The site on this archaeal DUF3850 domain-containing protein poses a mixed chemical problem. Its strands set hydrophobic side chains among glutamates, lysines and arginines, so a binder must cover greasy surface without stranding charges away from water.

Target: MIIHELKTVNPYFNDIWNRIKNFDVRLNDRDFKVNDYVLLREFDPTTLNKYLFREILCRIYYIFKDSKFLKKNIIIIGIHIIEKVRLK

Starting antibody Fv: VH: EVQLVESGGGLVQPGGSLRLSCAASGFTVSNYFIHWVRQAPGQGLEWVAYIFHSINVTSYADSVKGRFTISADTSKNTAYLQMNSLRAEDTAVYYCARDSRDEDDDDDTNYIEYWGQGTLVTVSS VL: DIQMTQSPSSLSASVGDRVTITCRASQSINNRLAWYQQKPGKAPKLLIYSADSLQSGVPSRFSGSRSGTDFTLTISSLQPEDFATYYCQQHDLRRMIRTFGQGTKVEIK

A model of the two together, with the target as the first chain:
């Protein structure tokens, strides 16, 4: 079982949290595979430069990495939400 | 009203197989986490496995990986635990249970809240 | 793997006593801990979720608290119906598993 921990910034984190979108676009910097898990960790890369208080555990159901349509080393992962978690 | 009813427990020899059923009513089984939790006689609770059927997610305790398989049949609104290569230490009351998620709570809080009555599995010569 | 150490394994108390039960996690689990009550021959009952949130229908004499990786269930004034075994349960998001503590049996003195 492989779980990829991913810093995820708003508004994209919040869009997944509210089930507005079911995919994530990011650098292909690891060996993502269909049926791997991702833990999306809400992150503020600016003034706070730290994790915030929400996480989403997901399963990858689809990977799109066609270089004719995407910049080098960019992939799209389709995800189903398993659990949404609020931290204290 | 949320209800879960286990069946299929009994006496089985070591190395044998048994399939437990968890018949659910009052909710759609594929939309929730369904857990199996066991309790050996005089012992504490041990989480065994869960299934979230609608997104094809399962998870198992290390003690049962490779021997037990959790599944669901949406047409019967029933979850199953297929137990193979049974050992004496698998002797327990097996509960099925549903998560605590509230249809109005968008945090998807996921604690085990609704439990069946349990079914006894005895693994003995 | 995250280990849960629950203590004590048993205790004797009288009606009206303040009772505390402790679980310690081997690693940070934030607030991902629940407390269950189980009476003989019955399925467990959820009391506290998210470390300190009282489940609907559970009497207010039950409370949960967290200090780092130490979690406490408190019964402020023990009642006759509270004699039972109590379990903490953590959910390990990163391993996608649940782990129960060993249990604490609360007996009448």
């Amino acid at each position: 079982m492989i779980i990829h921990e991913l810093k995820t910034v708003n508004p994209y984190f919040n869009d997944i949290w509210n089930r507005i979108k079911n995919f994530d676009v990011r650098l292909n910097d690891r060996d993502f595979k269909v049926n791997d898990y991702v833990l999306l960790r809400e992150f503020d890369p600016t003034t706070l430069n730290k994790y915030l208080f929400r996480e989403i555990l997901c399963r990858i159901y689809y990977i799109f990495k066609d270089s004719k349509f995407l910049k080098k080393n960019i992939i799209i992962i389709g995800i189903h939400i398993i659990e949404k978690v609020r931290l204290k | 009203e949320v209800q879960l009813v286990e069946s299929g427990g009994g006496l089985v020899q070591p190395g044998g197989s048994l399939r437990l059923s968890c018949a659910a009513s009052g909710f759609t089984v594929s939309n929730y986490f369904i857990h199996w939790v066991r309790q050996a006689p005089g012992q504490g609770l041990e989480w065994v496995a869960y299934i979230f059927h609608s997104i094809n997610v399962t998870s198992y305790a290390d003690s049962v990986k490779g021997r037990f398989t959790i599944s669901a049949d949406t047409s019967k609104n029933t979850a199953y635990l297929q137990m193979n290569s049974l050992r004496a230490e698998d002797t327990a009351v097996y509960y099925c249970a549903r998560d605590s998620r509230d249809e109005d709570d968008d945090d998807d809080t996921n604690y085990i809240e609704y439990w069946g009555q349990g079914t006894l599995v005895t693994v003995s010569s | 793997d995250i280990q849960m150490t629950q203590s004590p394994s048993s205790l004797s108390a009288s009606v009206g006593d303040r009772v505390t039960i402790t679980c310690r996690a081997s690693q940070s689990i934030n607030n991902r801990l629940a407390w269950y009550q189980q009476k003989p021959g019955k399925a467990p009952k959820l009391l506290i979720y998210s470390a300190d949130s009282l489940q609907s229908g559970v009497p207010s004499r039950f409370s949960g608290s967290r200090s780092g990786t130490d979690f406490t269930l408190t019964i402020s004034s023990l009642q006759p119906e509270d004699f039972a075994t109590y379990y903490c349960q953590q959910h390990d998001l990163r391993r996608m598993i649940r782990t129960f503590g060993q249990g604490t049996k609360v007996e009448i003195k």

Numbering runs sequentially along each chain. Binder residues are marked heavy or light, and all others belong to the target. All structures and binding outcomes here are computed, and none is measured.

## Trial 1: heavy D108N

Heavy Asp108, in CDR-H3, only grazes Lys84. Predicted binding is about unchanged, and the starting design stays. The asparagine finds no lasting partner, suggesting that the charge here matters little.

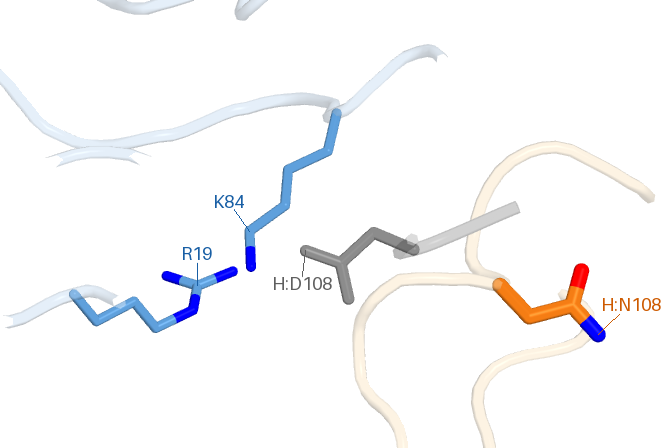
Heavy D108N near Arg19 and Lys84, with the old side chain gray, the new one orange and target residues blue. Each close-up shows one of several predicted models, with close polar atoms joined by dashes; the text counts only contacts that most of the models share.

## Trial 2: heavy D108Q + light R94Y

Heavy Asp108 grazes Lys84, while light Arg94 lies against Leu39 and forms salt bridges with Glu5 and Glu55, close to the like-charged Arg41. The pair is expected to reduce affinity sharply. No reliable pose emerges. Since heavy position 108 tolerates an amide, the lost arginine is the likelier cause.

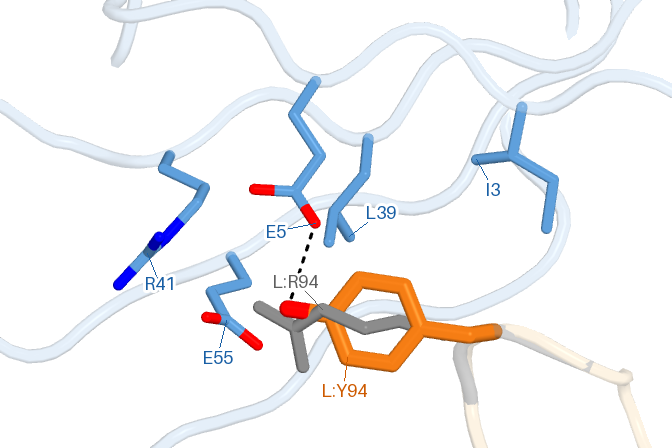
Light R94Y among Glu5, Leu39, Arg41 and Glu55.

## Trial 3: light N30I + R95N

Light Asn30 touches Leu87 and hydrogen-bonds to the Lys88 backbone; light Arg95 brushes Met1 and Ile3. By the model, this variant is far less likely to bind. Isoleucine still meets Leu87 but cannot make the hydrogen bond, and the new asparagine has no stable contact. Light His91 also loses Glu83, and light Arg94 loses Glu5, so the damage may spread through CDR-L3.

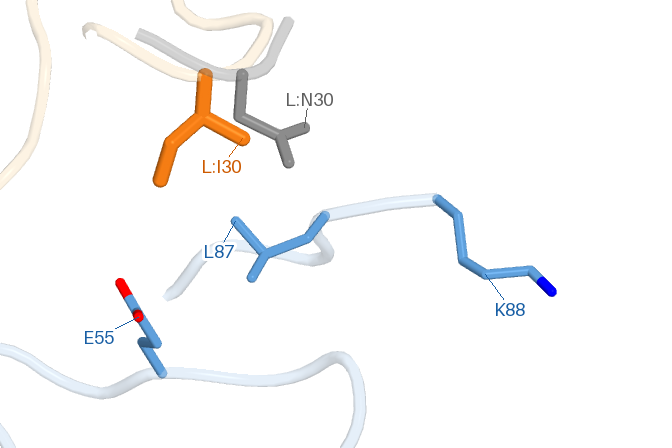
Light N30I with Glu55, Leu87 and Lys88.

## Trial 4: light N30Q + L93F

Light Asn30 holds the Lys88 backbone, and light Leu93 nestles among Leu39, Leu57, Glu83 and Val85. Predicted binding is reduced. Glutamine preserves the hydrogen bond, while phenylalanine trades Glu83 for Glu55. Some CDR-H2 packing disappears, perhaps because the larger ring shifts the binder.

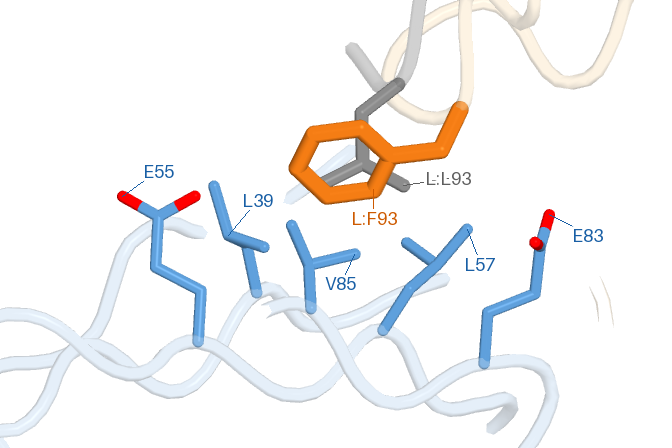
Light L93F among Leu39, Glu55, Leu57, Glu83 and Val85.

## Trial 5: heavy F33Y + F52Y

Both phenylalanines rest on Ile82, and heavy Phe33 also meets Glu83. These mutations are expected to hurt badly. The model cannot place the binder with confidence; possibly the added hydroxyls lack room or partners beside hydrophobic Ile82.

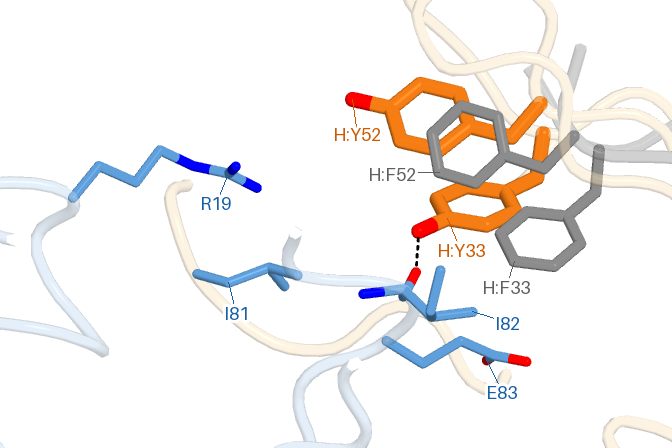
Heavy F33Y + F52Y with Arg19, Ile81, Ile82 and Glu83.

## Trial 6: heavy F33W + light D52S

Heavy Phe33 covers Ile82 and Glu83, whereas light Asp52 hardly reaches Lys88. Predicted binding falls steeply, again without a dependable pose. Crowding by the bulky indole is plausible, though losing the aspartate may contribute.

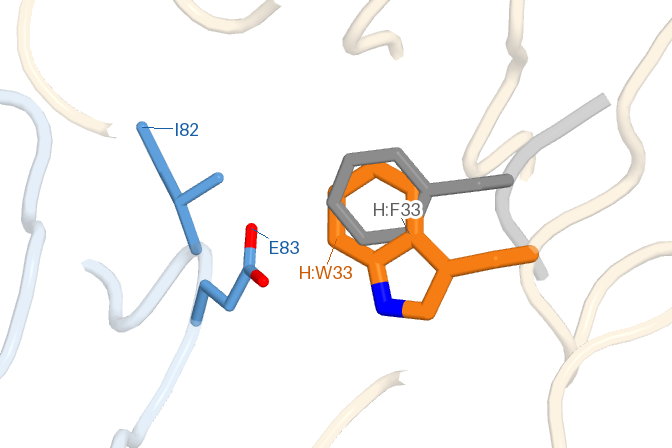
Heavy F33W beside Ile82 and Glu83.

## Trial 7: heavy F33V + D108S

This trial replaces the same ring on Ile82 and Glu83, along with the aspartate skimming Lys84. The pair is expected to enhance affinity and becomes the best design so far. Neither new residue holds a steady contact, but heavy Asn110 gains a hydrogen bond to the Lys84 backbone. That bond also appears with the neutral heavy D108N, so relief of crowding at heavy position 33 is a likelier, though unisolated, explanation.

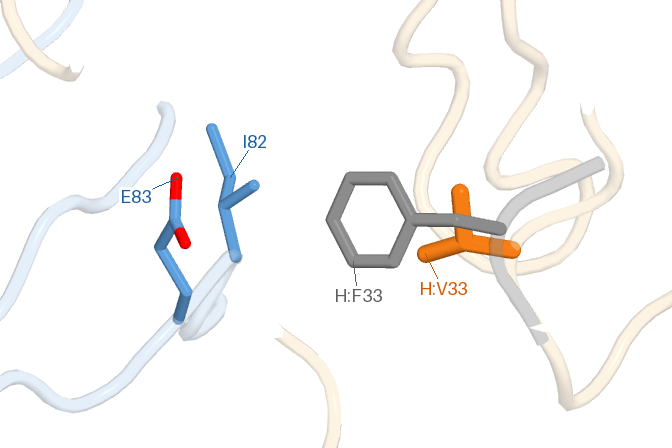
Heavy F33V with Ile82 and Glu83.

## Trial 8: heavy Y111W

Heavy Tyr111, in CDR-H3, has no persistent contact with the target. The variant is more likely to bind, by the model, and the mutation is kept. Tryptophan makes no steady contact either, so the contacts do not explain the gain.

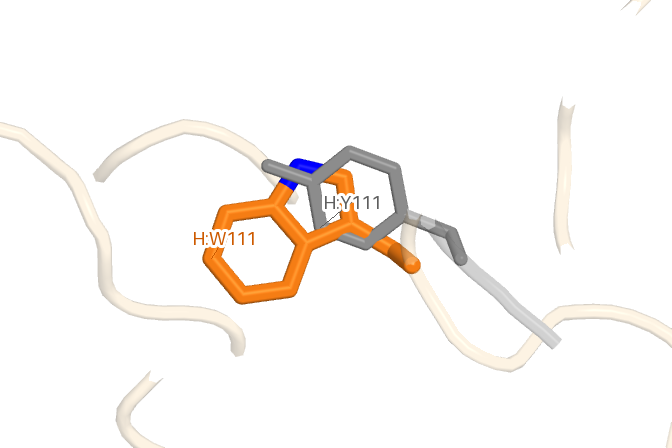
Heavy Y111W, with no target residue near enough to draw.

## Trial 9: heavy S108V + T109D

Heavy Ser108 and Thr109 each only brush Lys84. Predicted binding is improved, and both mutations carry forward. Valine packs against Trp17, Lys84, Val85 and Arg86. Aspartate pairs backbone to backbone with Lys84, lies against Arg86 and hydrogen-bonds to its backbone. Together they appear to fasten CDR-H3 along the strand, combining nonpolar cover with main-chain bonds.

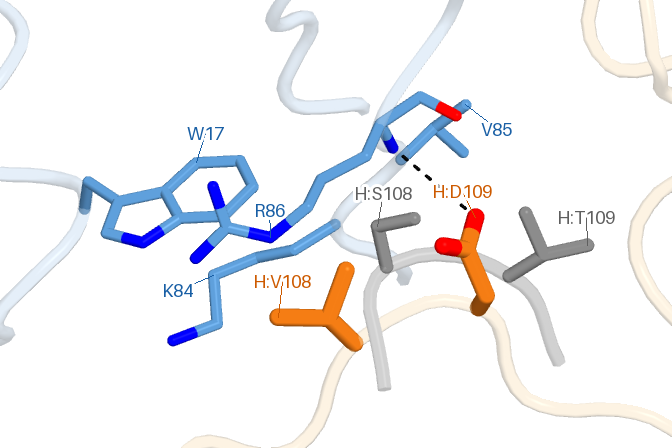
Heavy S108V + T109D with Trp17, Lys84, Val85 and Arg86.

## Trial 10: light R32N + L93F

Light Arg32 lies on Val85 and bonds to the Arg86 backbone; light Leu93 contacts Leu39, Leu57, Glu83 and Val85. A large loss of affinity is expected. The shorter asparagine scarcely reaches Val85 and loses the bond, and light Asn30 loses its bond to Lys88. Phenylalanine again meets Glu55, hinting that it overfills a patch suited to leucine.

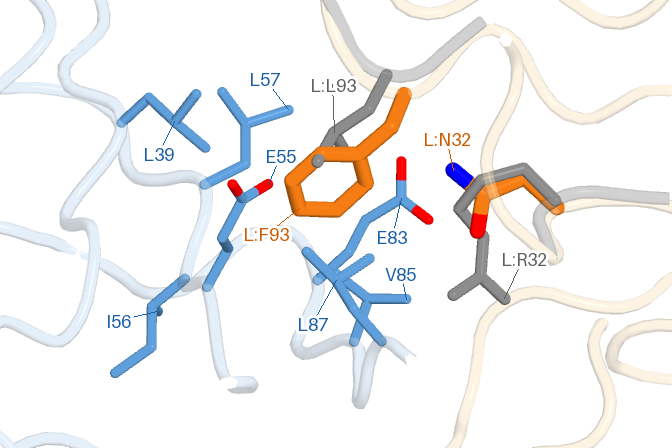
Light R32N + L93F with Leu39, Glu55, Leu57, Glu83 and Val85.

## Trial 11: light M96K + R98D

Light Met96 sits against Met1, Tyr37 and Leu57, and light Arg98 forms a salt bridge with Glu83. The model finds binding far less likely and settles on no trustworthy pose. Either change could be responsible: lysine brings charge to a hydrophobic patch, and aspartate would face another acid.

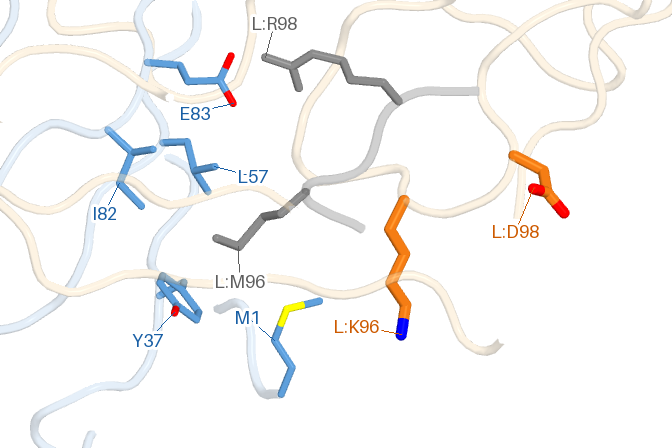
Light M96K + R98D laid onto the earlier design's pose, with Met1, Tyr37, Leu57 and Glu83.

## Trial 12: heavy D109T + light N30Y

Heavy Asp109 bonds to the backbone of Lys84 and Arg86, and light Asn30 to that of Lys88. The pair is expected to hurt. Threonine merely grazes Lys84, tyrosine keeps only the Leu87 contact, and heavy Val108 loses Trp17, Val85 and Arg86. New contacts, including a salt bridge from heavy Asp107 to Arg86, do not compensate. The valine's packing may depend on heavy Asp109.

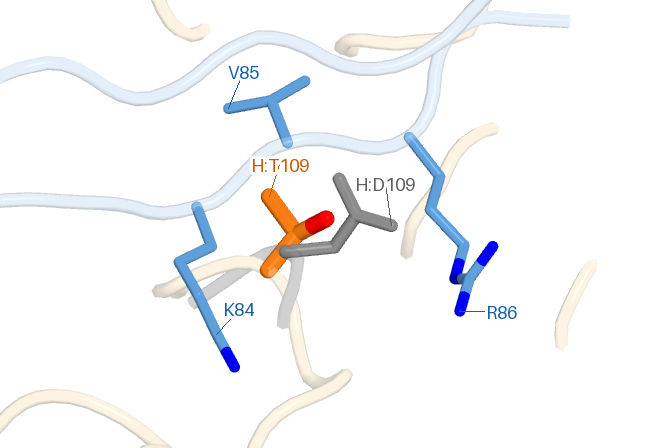
Heavy D109T beside Lys84, Val85 and Arg86.

## Trial 13: heavy V57E

Heavy Val57, in CDR-H2, is tucked against Tyr37, Arg59 and Ile82. Predicted binding is greatly reduced. Yet glutamate hydrogen-bonds to Tyr37 and forms a salt bridge with Arg59. The cost of stripping water from a carboxylate beside Ile82 may outweigh both.

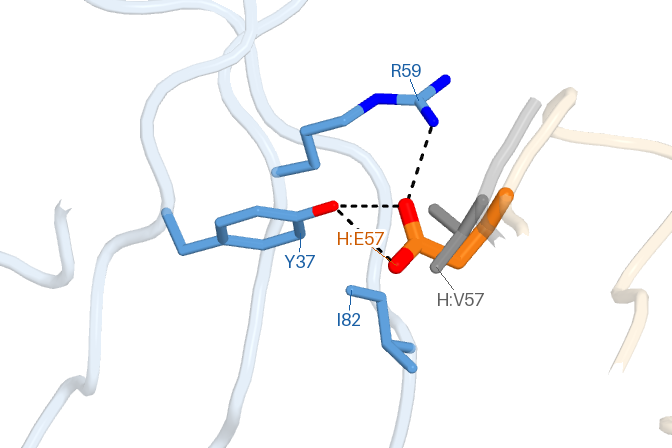
Heavy V57E among Tyr37, Arg59 and Ile82.

## Trial 14: heavy T58I + light R98H

Heavy Thr58 skims Tyr37, while light Arg98 pairs with Glu83. The mutations are expected to reduce affinity. Isoleucine remains peripheral, and the shorter, mostly neutral histidine loses Glu83. That loss is the probable cause, even though light Arg32 picks up a salt bridge to the same glutamate.

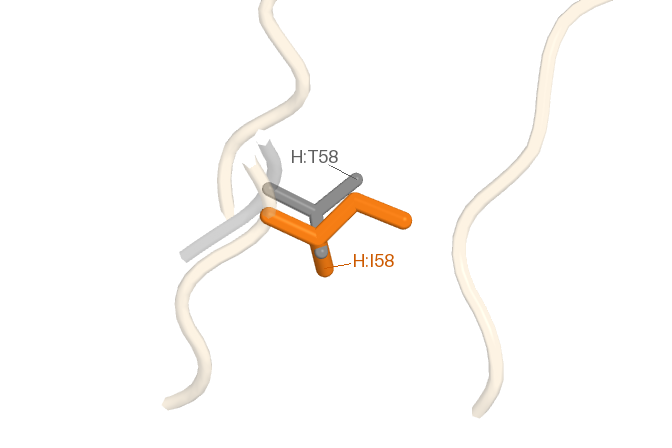
Heavy T58I, with no target residue close enough to show.

## Trial 15: heavy F52Y + light N31Y

Heavy Phe52 leans on Ile82, and light Asn31 hydrogen-bonds to the Arg86 backbone. Binding is much less likely, by the model. Heavy Tyr52 retains Ile82, while light Tyr31 exchanges the bond for packing against Leu87 and Lys88. Heavy Val108 loses Trp17 and Lys84, and heavy Asp109 its backbone pairing, suggesting that one or both tyrosines unseat CDR-H3.

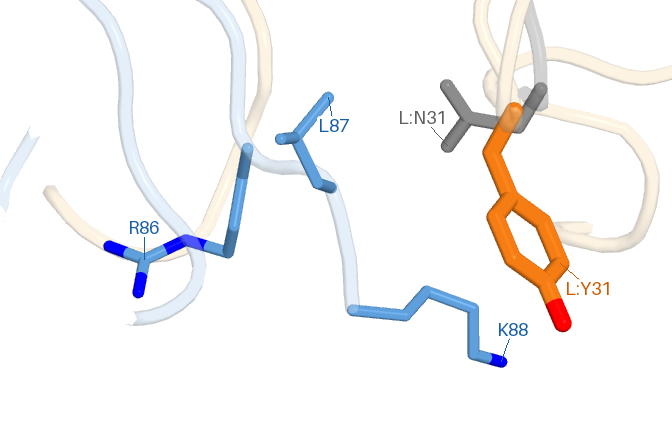
Light N31Y near Arg86, Leu87 and Lys88.

## The final design

The overall best comes from trial 9 and carries heavy F33V + D108V + T109D + Y111W. Its predicted binding is far better than the starting design's, and its interface is modelled with confidence.

Final sequence: VH: EVQLVESGGGLVQPGGSLRLSCAASGFTVSNYVIHWVRQAPGQGLEWVAYIFHSINVTSYADSVKGRFTISADTSKNTAYLQMNSLRAEDTAVYYCARDSRDEDDDDVDNWIEYWGQGTLVTVSS VL: DIQMTQSPSSLSASVGDRVTITCRASQSINNRLAWYQQKPGKAPKLLIYSADSLQSGVPSRFSGSRSGTDFTLTISSLQPEDFATYYCQQHDLRRMIRTFGQGTKVEIK

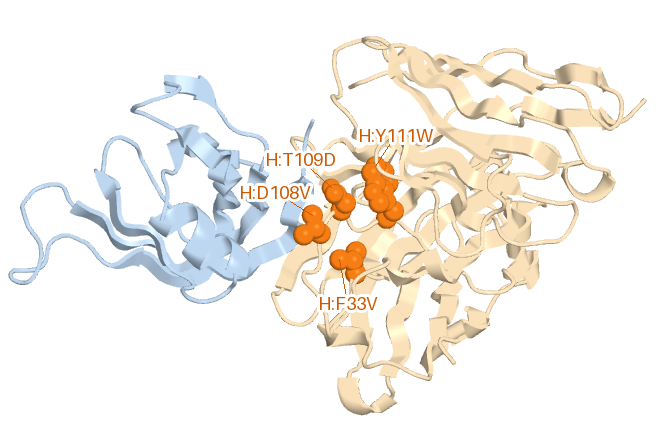
The final complex, with the target pale blue, the binder pale orange and mutated side chains as orange spheres.

## What the target wants

The predictions favor hydrogen bonds to the target backbone from Lys84 to Lys88, supplied by heavy Asp109 and light Asn30, Asn31 and Arg32, with nonpolar heavy Val108 against Trp17. They favor hydrophobic cover from heavy Phe52, Ile55 and Val57 around Ile82, and from light Leu93 and Met96 around Leu57. Long, positive light Arg94 and Arg98 answer Glu5 and Glu83. Away from direct contact, tryptophan is preferred at heavy position 111, and probably a small residue at heavy position 33.

The model disfavors an acid at heavy position 57, even with a salt bridge available. On the less certain evidence of paired mutations, it also disfavors larger aromatics at heavy positions 33 and 52, phenylalanine at light position 93, charge at light position 96, removal of the salt-bridging arginines, and trading backbone hydrogen bonds for bulk.